The target is a PLAT domain-containing protein from Euteleostomi.

Target sequence: VLVPVKYEVIVVTGSQKGSGTDANVHITIFGVNGDSGKRRLKQKFRNLFERGSTDRFYLEILELGELKKVWIEHDSSGISPGWLVERVEITNSATGITTNFPCGKWLDKNKGDQLTWRELFPRS

Starting antibody Fv, with heavy chain (HC) and light chain (LC) each numbered sequentially: VH: QVQLVQSGAEVKKPGASVKVSCKAFGYTFTDYQIHWVRQAPGQGLEWVGWIATHEDWTNYAQKFQGRVTMTRDTSISTAYMELSRLRSDDTAVYYCARDELDRRAPNILLYWGQGTMVTVSS VL: DIQMTQSPSSVSASVGDRVTIACRASQSISNYFNWYQQRPGKAPQLLIYAASYLQSGVPSRFSGSGSGTDFTLTINSLQPEDFATYYCQQYKMRPWTFGGGTKLEIK

Predicted structure:
Amino acid sequence: VLVPVKYEVIVVTGSQKGSGTDANVHITIFGVNGDSGKRRLKQKFRNLFERGSTDRFYLEILELGELKKVWIEHDSSGISPGWLVERVEITNSATGITTNFPCGKWLDKNKGDQLTWRELFPRS
Amino acid sequence: QVQLVQSGAEVKKPGASVKVSCKAFGYTFTDYQIHWVRQAPGQGLEWVGWIATHEDWTNYAQKFQGRVTMTRDTSISTAYMELSRLRSDDTAVYYCARDELDRRAPNILLYWGQGTMVTVSS
Amino acid sequence: DIQMTQSPSSVSASVGDRVTIACRASQSISNYFNWYQQRPGKAPQLLIYAASYLQSGVPSRFSGSGSGTDFTLTINSLQPEDFATYYCQQYKMRPWTFGGGTKLEIK
Repeated sequence: VLVPVKYEVIVVTGSQKGSGTDANVHITIFGVNGDSGKRRLKQKFRNLFERGSTDRFYLEILELGELKKVWIEHDSSGISPGWLVERVEITNSATGITTNFPCGKWLDKNKGDQLTWRELFPRS
Repeated sequence: QVQLVQSGAEVKKPGASVKVSCKAFGYTFTDYQIHWVRQAPGQGLEWVGWIATHEDWTNYAQKFQGRVTMTRDTSISTAYMELSRLRSDDTAVYYCARDELDRRAPNILLYWGQGTMVTVSS
Repeated sequence: DIQMTQSPSSVSASVGDRVTIACRASQSISNYFNWYQQRPGKAPQLLIYAASYLQSGVPSRFSGSGSGTDFTLTINSLQPEDFATYYCQQYKMRPWTFGGGTKLEIK
């Protein structure tokens, strides 16, 4: 039987002009034991995903085991929806293990490959 | 100016409990988490755990699980660490420190309290 | 838990000397690694984070290098205020762990 574990999710937004997003951001976290489902990254009373920001979230998810990938995405809502994601870092608070998911790519309907989502893989 | 001010030194007998406070100044308390780190006399540093300040969430080193409780009172911008069933090897300076979210290295400890000496002796 | 092994445990050096302190992790921690300075009777102070980035206000004579398991702190042209104890720390995995310290003493 899997038990709930709090995962600490840290999202680093790029520092170049226009990197931040006003869009609604979601993450799905995949491990050997399953996935988180689609989770909204939101905090009351905070300006999230601004240019150059580092934002921290806590998600309660059934134990995923070793993390395999994340899917990070936005819905292109808002006035300035394009988003440069530098990386995502995830810590399993039960094991204490931190996994780094580099990105360095735009999630923007009008830039590059025009995707508003990224599939990110761990780097040790 | 960011500052963490801790409660004064404590002398306790084995089996007792101690509660150390850490009052925050110069920033919005609920924007940052608080870590607790201890240092036995003449020894190195040991991480005890942390508490989220904007919600009631904690994470303790396994060694202290069951004996430590971390709390906070957001109305007075103060974090607390209580350690129970004290033993002589709990004698140490206990520091609180603020968890920084730097874009290159999240979870760094930049601002520290002055430390609280807790002495456990018979 | 990840053990951090720091060497040497103490160093005797003169003002103007170059000093190198080493720290080894028991398993790879990538660059999830910091250096702290602690003066007697004071709380630790962050010197270097993410293995190689100097904290704001830290003199350029301090530098850090390494990744994975082997890390070094170098102090070029030692100054009187540098006589203190230095601790390495990993934050790849909780519990966060520190090295045993290196005490830098004036010769």

All structures and effects described here are computed from models of the binding interface, not measured.

The first variant puts HC H54E into the starting design, where His54 in CDR-H2 rests against target Tyr58. Predicted affinity increases. Glu54 forms a salt bridge with target Arg46, while HC Arg103 gains contact with target Val12 and HC Asn107 loses its hydrogen bond to target Arg56. Placing a carboxylate within reach of a target arginine is the likely benefit. This variant becomes the template, the best design so far, on which further mutations are made.

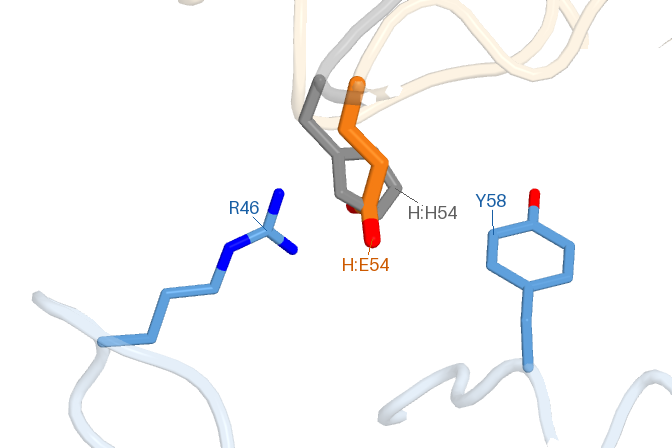
HC H54E, with the old side chain in gray, the new one in orange, and target Arg46 and Tyr58 in blue. In every panel, a dashed line is a polar contact in that particular model; the description keeps to bonds found in a majority of the models.

In HC P106T + LC M93Q, the replaced proline touches target Ile10 and the methionine touches target Ile97. Predicted binding is about the same, and the template is kept. Both new side chains preserve those contacts, and HC Thr106 adds a hydrogen bond to target Glu89. That bond may only repay the cost of taking polar groups out of water, though opposing effects of the two mutations could also cancel.

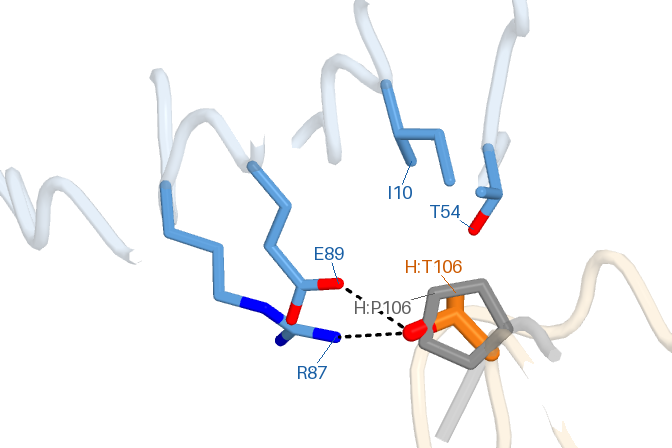
HC P106T beside target Ile10, Thr54, Arg87 and Glu89.

HC D99Y replaces a CDR-H3 aspartate that forms a salt bridge with target Arg56 and lies near the like charge of target Glu8. The modelled interaction gets much weaker. No reliable pose emerges, so the new contacts are unknown. The pairing with Arg56 is probably worth more than any relief from repulsion by Glu8.

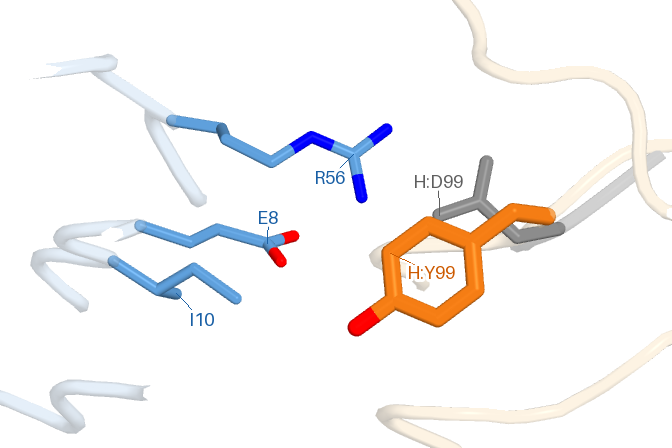
HC D99Y laid onto the template's pose, with target Glu8, Ile10 and Arg56.

HC Y32G removes a CDR-H1 ring that only grazes target Arg56. The predicted effect is strongly negative, and the complex cannot be modelled with confidence. So light a contact does not explain the loss. The tyrosine may support the surrounding loops, which a flexible glycine would do poorly.

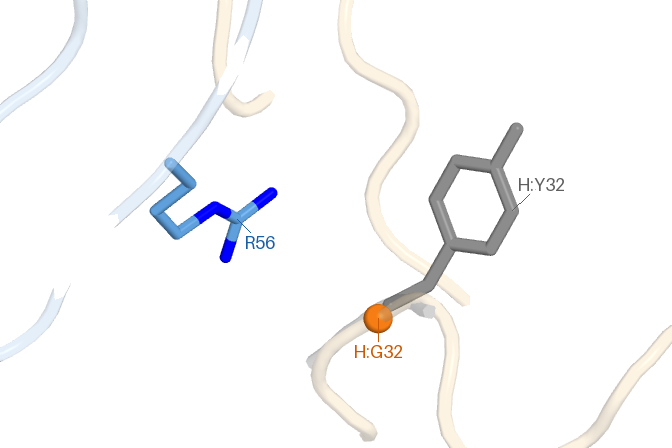
HC Y32G next to target Arg56.

HC A52W+L101E changes an alanine in CDR-H2 that sits against target Tyr58 and a leucine in CDR-H3 that lies across target Thr54 and Arg56. Predicted affinity decreases sharply, with no dependable placement of the antibody. Tryptophan may be too large for the alanine's space, or glutamate may be a poor substitute for nonpolar packing. This variant alone cannot separate the two.

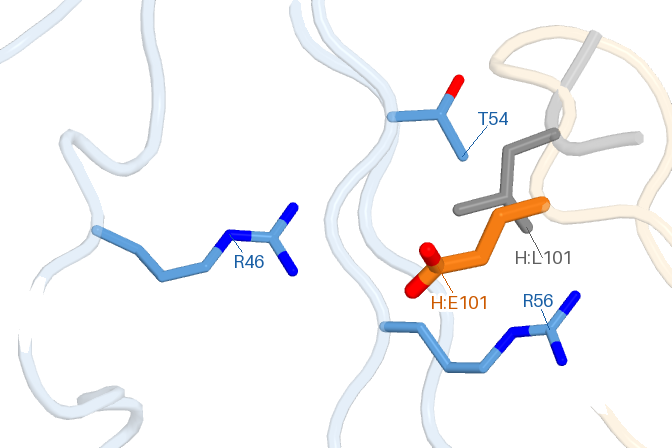
HC L101E with target Arg46, Thr54 and Arg56.

HC E55L exchanges a CDR-H2 glutamate that is salt-bridged to target Lys6. The modelled interaction is essentially unchanged, so the template keeps Glu55. Leu55 settles against target Tyr58, and HC Asn107 regains its hydrogen bond to target Arg56. These contacts appear to make up for the lost charge pair.

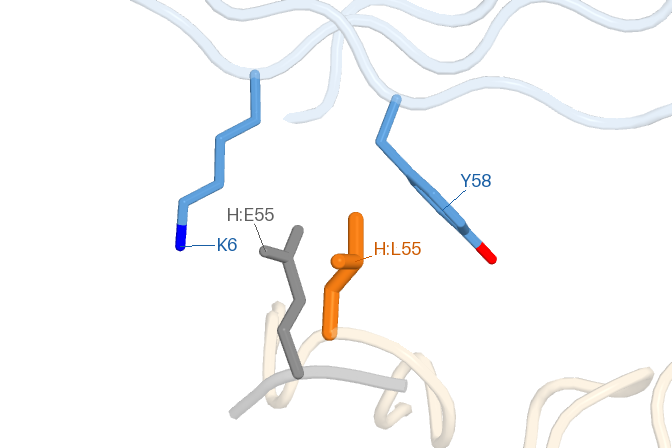
HC E55L near target Lys6 and Tyr58.

HC D99Y + LC R94S again replaces the aspartate paired with target Arg56. It also replaces a CDR-L3 arginine that forms a salt bridge with target Glu8 and meets target Gly96 through packing and a backbone hydrogen bond. Predicted binding is far weaker, and the pose is uncertain. Since HC D99Y does this by itself, little can be learned about the serine.

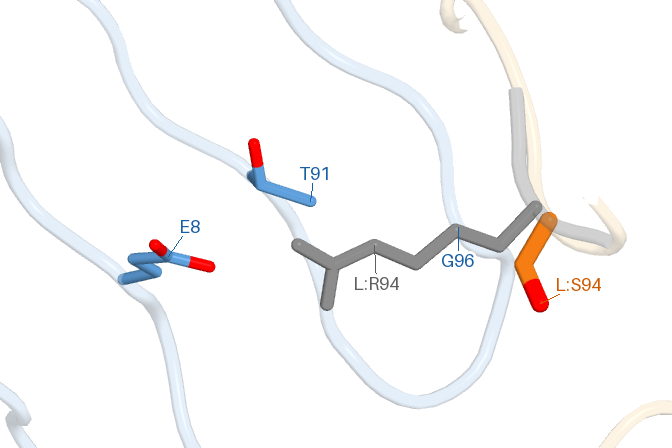
LC R94S laid onto the template's pose, with target Glu8, Thr91 and Gly96.

HC R103L alters a CDR-H3 arginine that touches target Val12, hydrogen-bonds to the backbone of target Thr13 and Gly52, and forms a salt bridge with target Glu86. Its own backbone bonds to target Arg87. The result is a large decrease in predicted affinity, without a trustworthy pose. Leucine could offer nonpolar contact but has neither the charge nor the side-chain hydrogen-bond donors, which probably accounts for the loss.

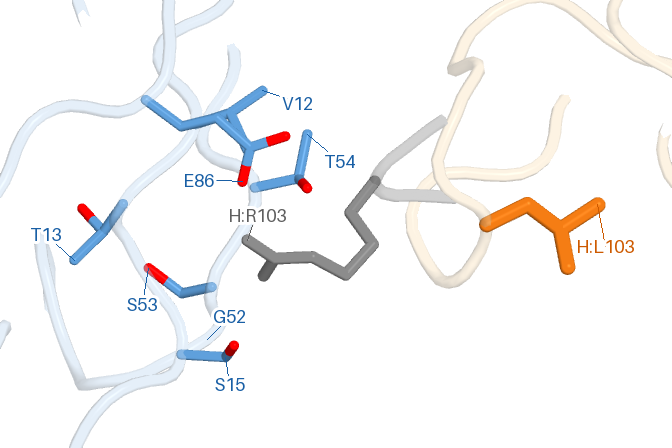
HC R103L laid onto the template's pose, with target residues including Val12, Thr13, Gly52 and Glu86.

HC R103N puts a polar amide in place of the same arginine, the partner of target Glu86, Thr13 and Gly52. Here too the modelled interaction gets much weaker, and no convincing complex is found. Asparagine can donate hydrogen bonds, but it is short and neutral. Together with leucine, it suggests that the site needs arginine's reach and positive charge.

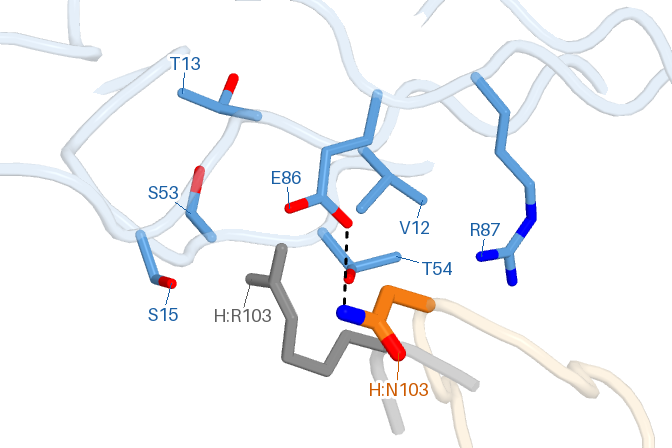
HC R103N with target residues including Val12, Thr13, Glu86 and Arg87.

In HC D102T + LC Y32L, the aspartate only brushes target Thr54, while the CDR-L1 tyrosine lies against target Glu89 and Thr98. The pair has a strongly negative predicted effect and leaves the binding geometry unresolved. Loss of the tyrosine's broad ring is a plausible cause, although neither mutation is tested alone.

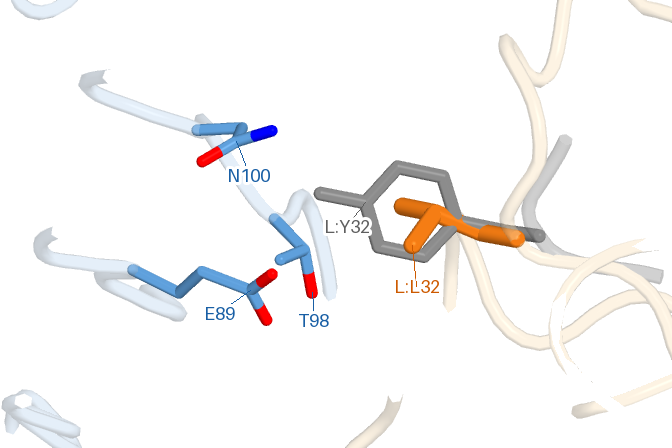
LC Y32L beside target Glu89, Thr98 and Asn100.

LC R94Y replaces the arginine that pairs with target Glu8 and lies along target Gly96. Predicted binding is stronger, and the variant becomes the template. Tyr94 covers target Ser93, Thr95 and Gly96, and its backbone hydrogen bond now goes to the backbone of Thr95. The backbone of HC Arg104 gains a bond to target Arg87, while HC Asn59 loses one to target Ser93 and LC Lys92 loses one to target Thr98. A flat ring against this loop of small residues seems to outweigh the lost salt bridge.

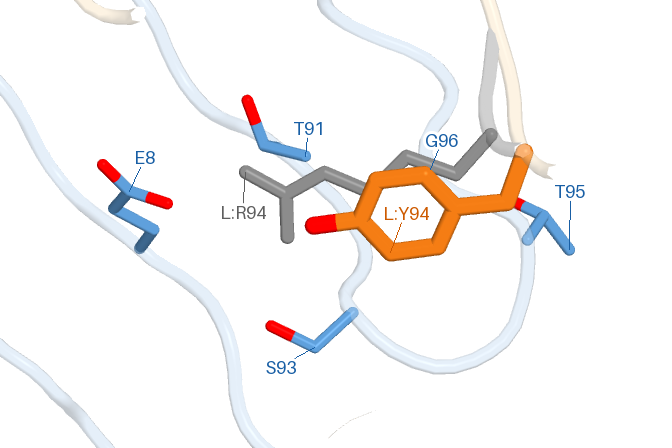
LC R94Y with target Glu8, Thr91, Ser93, Thr95 and Gly96.

HC P106F + LC K92I changes the proline resting on target Ile10 and Thr54 and a lysine that hydrogen-bonds to the backbone of target Thr98. Predicted affinity decreases greatly. HC Phe106 extends its contacts to target Val12, Arg87 and Glu89, and LC Ile92 bonds to Thr98 backbone to backbone. However, HC Trp50 leaves target Tyr58 and HC Arg104 loses its bond to Arg87. The bulky ring may gain local contact at the expense of the wider fit, but the lysine's removal could also contribute.

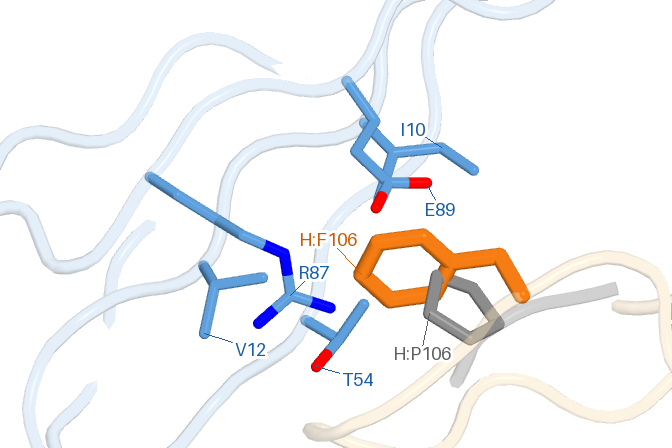
HC P106F among target Ile10, Val12, Thr54, Arg87 and Glu89.

HC D99Y+N107Y replaces the aspartate paired with target Arg56 and an asparagine that hydrogen-bonds to target Glu8 in this template. The modelled interaction gets weaker. Tyr99 touches and hydrogen-bonds to Glu8, while Tyr107 contacts target Ile10 and Thr98 and bonds to target Glu89 and Thr91. The salt bridge is gone, however, as are the contacts of HC Thr30, Gln33 and Trp50 with target Arg46, Arg56 and Tyr58, respectively. The additions apparently cannot replace the hold around Arg56.

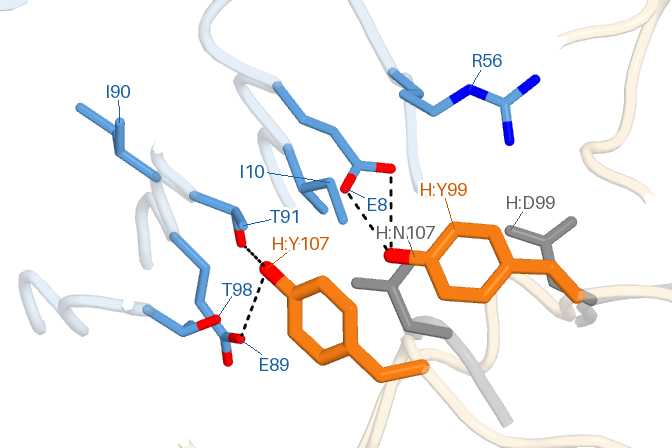
HC D99Y+N107Y with target residues including Glu8, Ile10, Arg56, Glu89 and Thr91.

HC L101E, this time on its own, replaces the leucine lying across target Thr54 and Arg56. Predicted binding is far weaker, and the model settles on no reliable arrangement. The glutamate is therefore costly even without HC A52W. Although an acid might seem a natural partner for Arg56, this position appears to need a nonpolar surface, and another negative charge near HC Asp99 and target Glu8 may add repulsion.

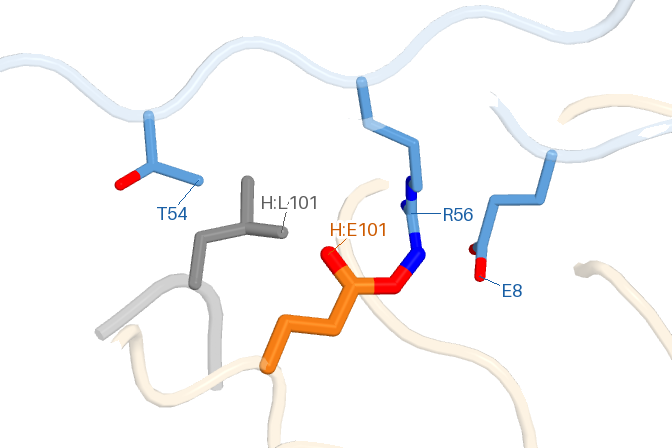
HC L101E with target Glu8, Thr54 and Arg56.

LC Y91K+M93R changes a CDR-L3 tyrosine with no consistent target contact and the methionine lying on target Ile97. The predicted effect is positive, and both mutations join the template. LC Arg93 keeps the Ile97 contact, while LC Lys91 just reaches target Thr98. LC Tyr32 gains packing and a hydrogen bond with target Glu89, and HC Arg103 bonds to the backbone of target Gly52, though backbone bonds from HC Thr30 and Arg104 are lost. The benefit may come indirectly, through better seating of neighbouring residues, and cannot be assigned to either mutation.

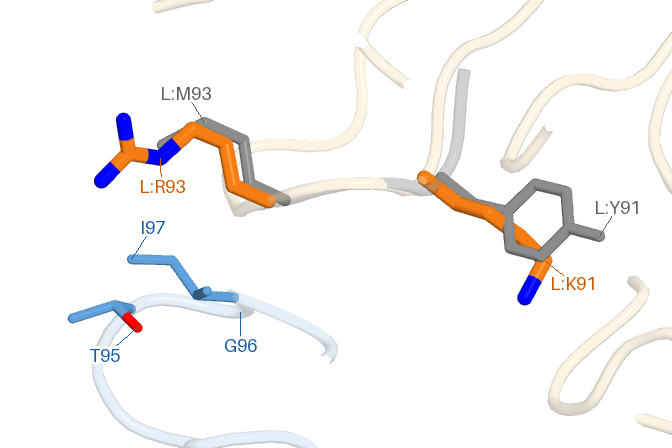
LC Y91K+M93R with target Thr95, Gly96 and Ile97.

HC Q33D replaces a CDR-H1 glutamine that hydrogen-bonds to target Glu8 and Tyr58 and leans on target Arg56. Predicted affinity decreases. Asp33 keeps the bond to Tyr58 and forms a salt bridge with Arg56, but now sets a negative charge beside Glu8. HC Ala52 also loses contact with Tyr58. A neutral amide probably suits this spot because it can sit between the target's acid and base without repelling either.

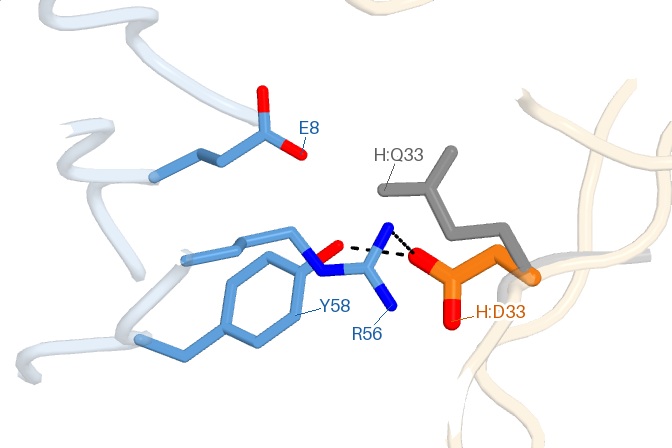
HC Q33D among target Glu8, Arg56 and Tyr58.

In HC D102S + LC S30T, the aspartate makes only glancing contact with target Thr54, as does the CDR-L1 serine with target Ser124. The predicted effect is roughly neutral, and the template stays as it is. HC Ser102 skims target Thr54 and Arg87, LC Thr30 sits more firmly on Ser124, and HC Arg103 gains packing against target Gly52. Both positions seem peripheral. The tolerance of serine here hints that LC Y32L, rather than HC D102T, causes the loss in that earlier pair.

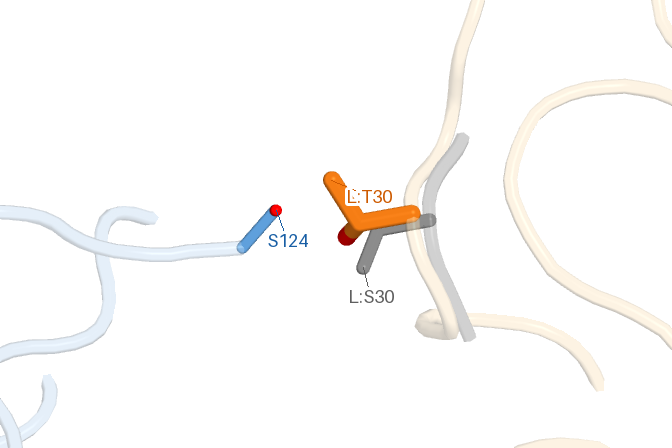
LC S30T next to target Ser124.

The best design overall carries HC H54E and LC Y91K+M93R+R94Y. Its interface is modelled with confidence, and its predicted binding is much stronger than that of the starting design.

Final sequence: VH: QVQLVQSGAEVKKPGASVKVSCKAFGYTFTDYQIHWVRQAPGQGLEWVGWIATEEDWTNYAQKFQGRVTMTRDTSISTAYMELSRLRSDDTAVYYCARDELDRRAPNILLYWGQGTMVTVSS VL: DIQMTQSPSSVSASVGDRVTIACRASQSISNYFNWYQQRPGKAPQLLIYAASYLQSGVPSRFSGSGSGTDFTLTINSLQPEDFATYYCQQKKRYPWTFGGGTKLEIK

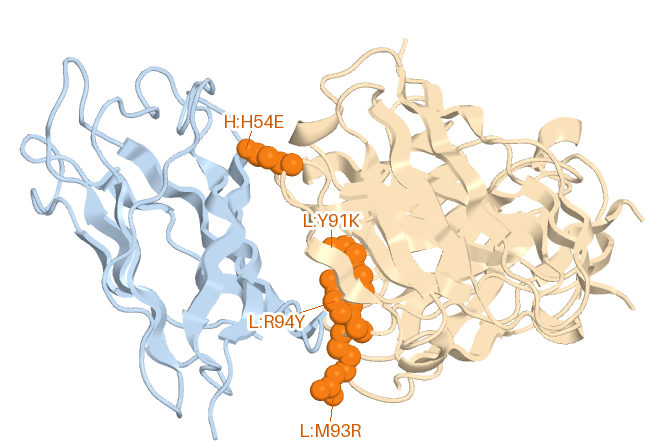
The whole final complex, with the target in pale blue, the antibody in pale orange, and side chains that differ from the start as orange spheres.

Against this target, the predictions favor a binder anchored by CDR-H3: a long, positive arginine at HC 103 for target Glu86 and the nearby backbone, an aspartate at HC 99 for target Arg56, and a nonpolar leucine at HC 101 across target Thr54 and Arg56. Around these, they favor a neutral amide at HC 33 between target Glu8 and Arg56, and glutamate over histidine at HC 54, although in the final model it is HC Asp31 that pairs with target Arg46. On the light chain, they favor tyrosine at LC 94 over the target's Ser93 to Gly96 stretch, lysine and arginine together at LC 91 and 93, and probably the tyrosine at LC 32 against target Glu89 and Thr98.

The predictions argue against shorter, neutral residues at HC 103, tyrosine at HC 99, glycine at HC 32, and added acids at HC 33 or 101, despite the nearness of target Arg56. Large rings at HC 52, 106 and 107 appear only in paired mutations with weaker predicted binding, so they call for caution, even where they add local contacts.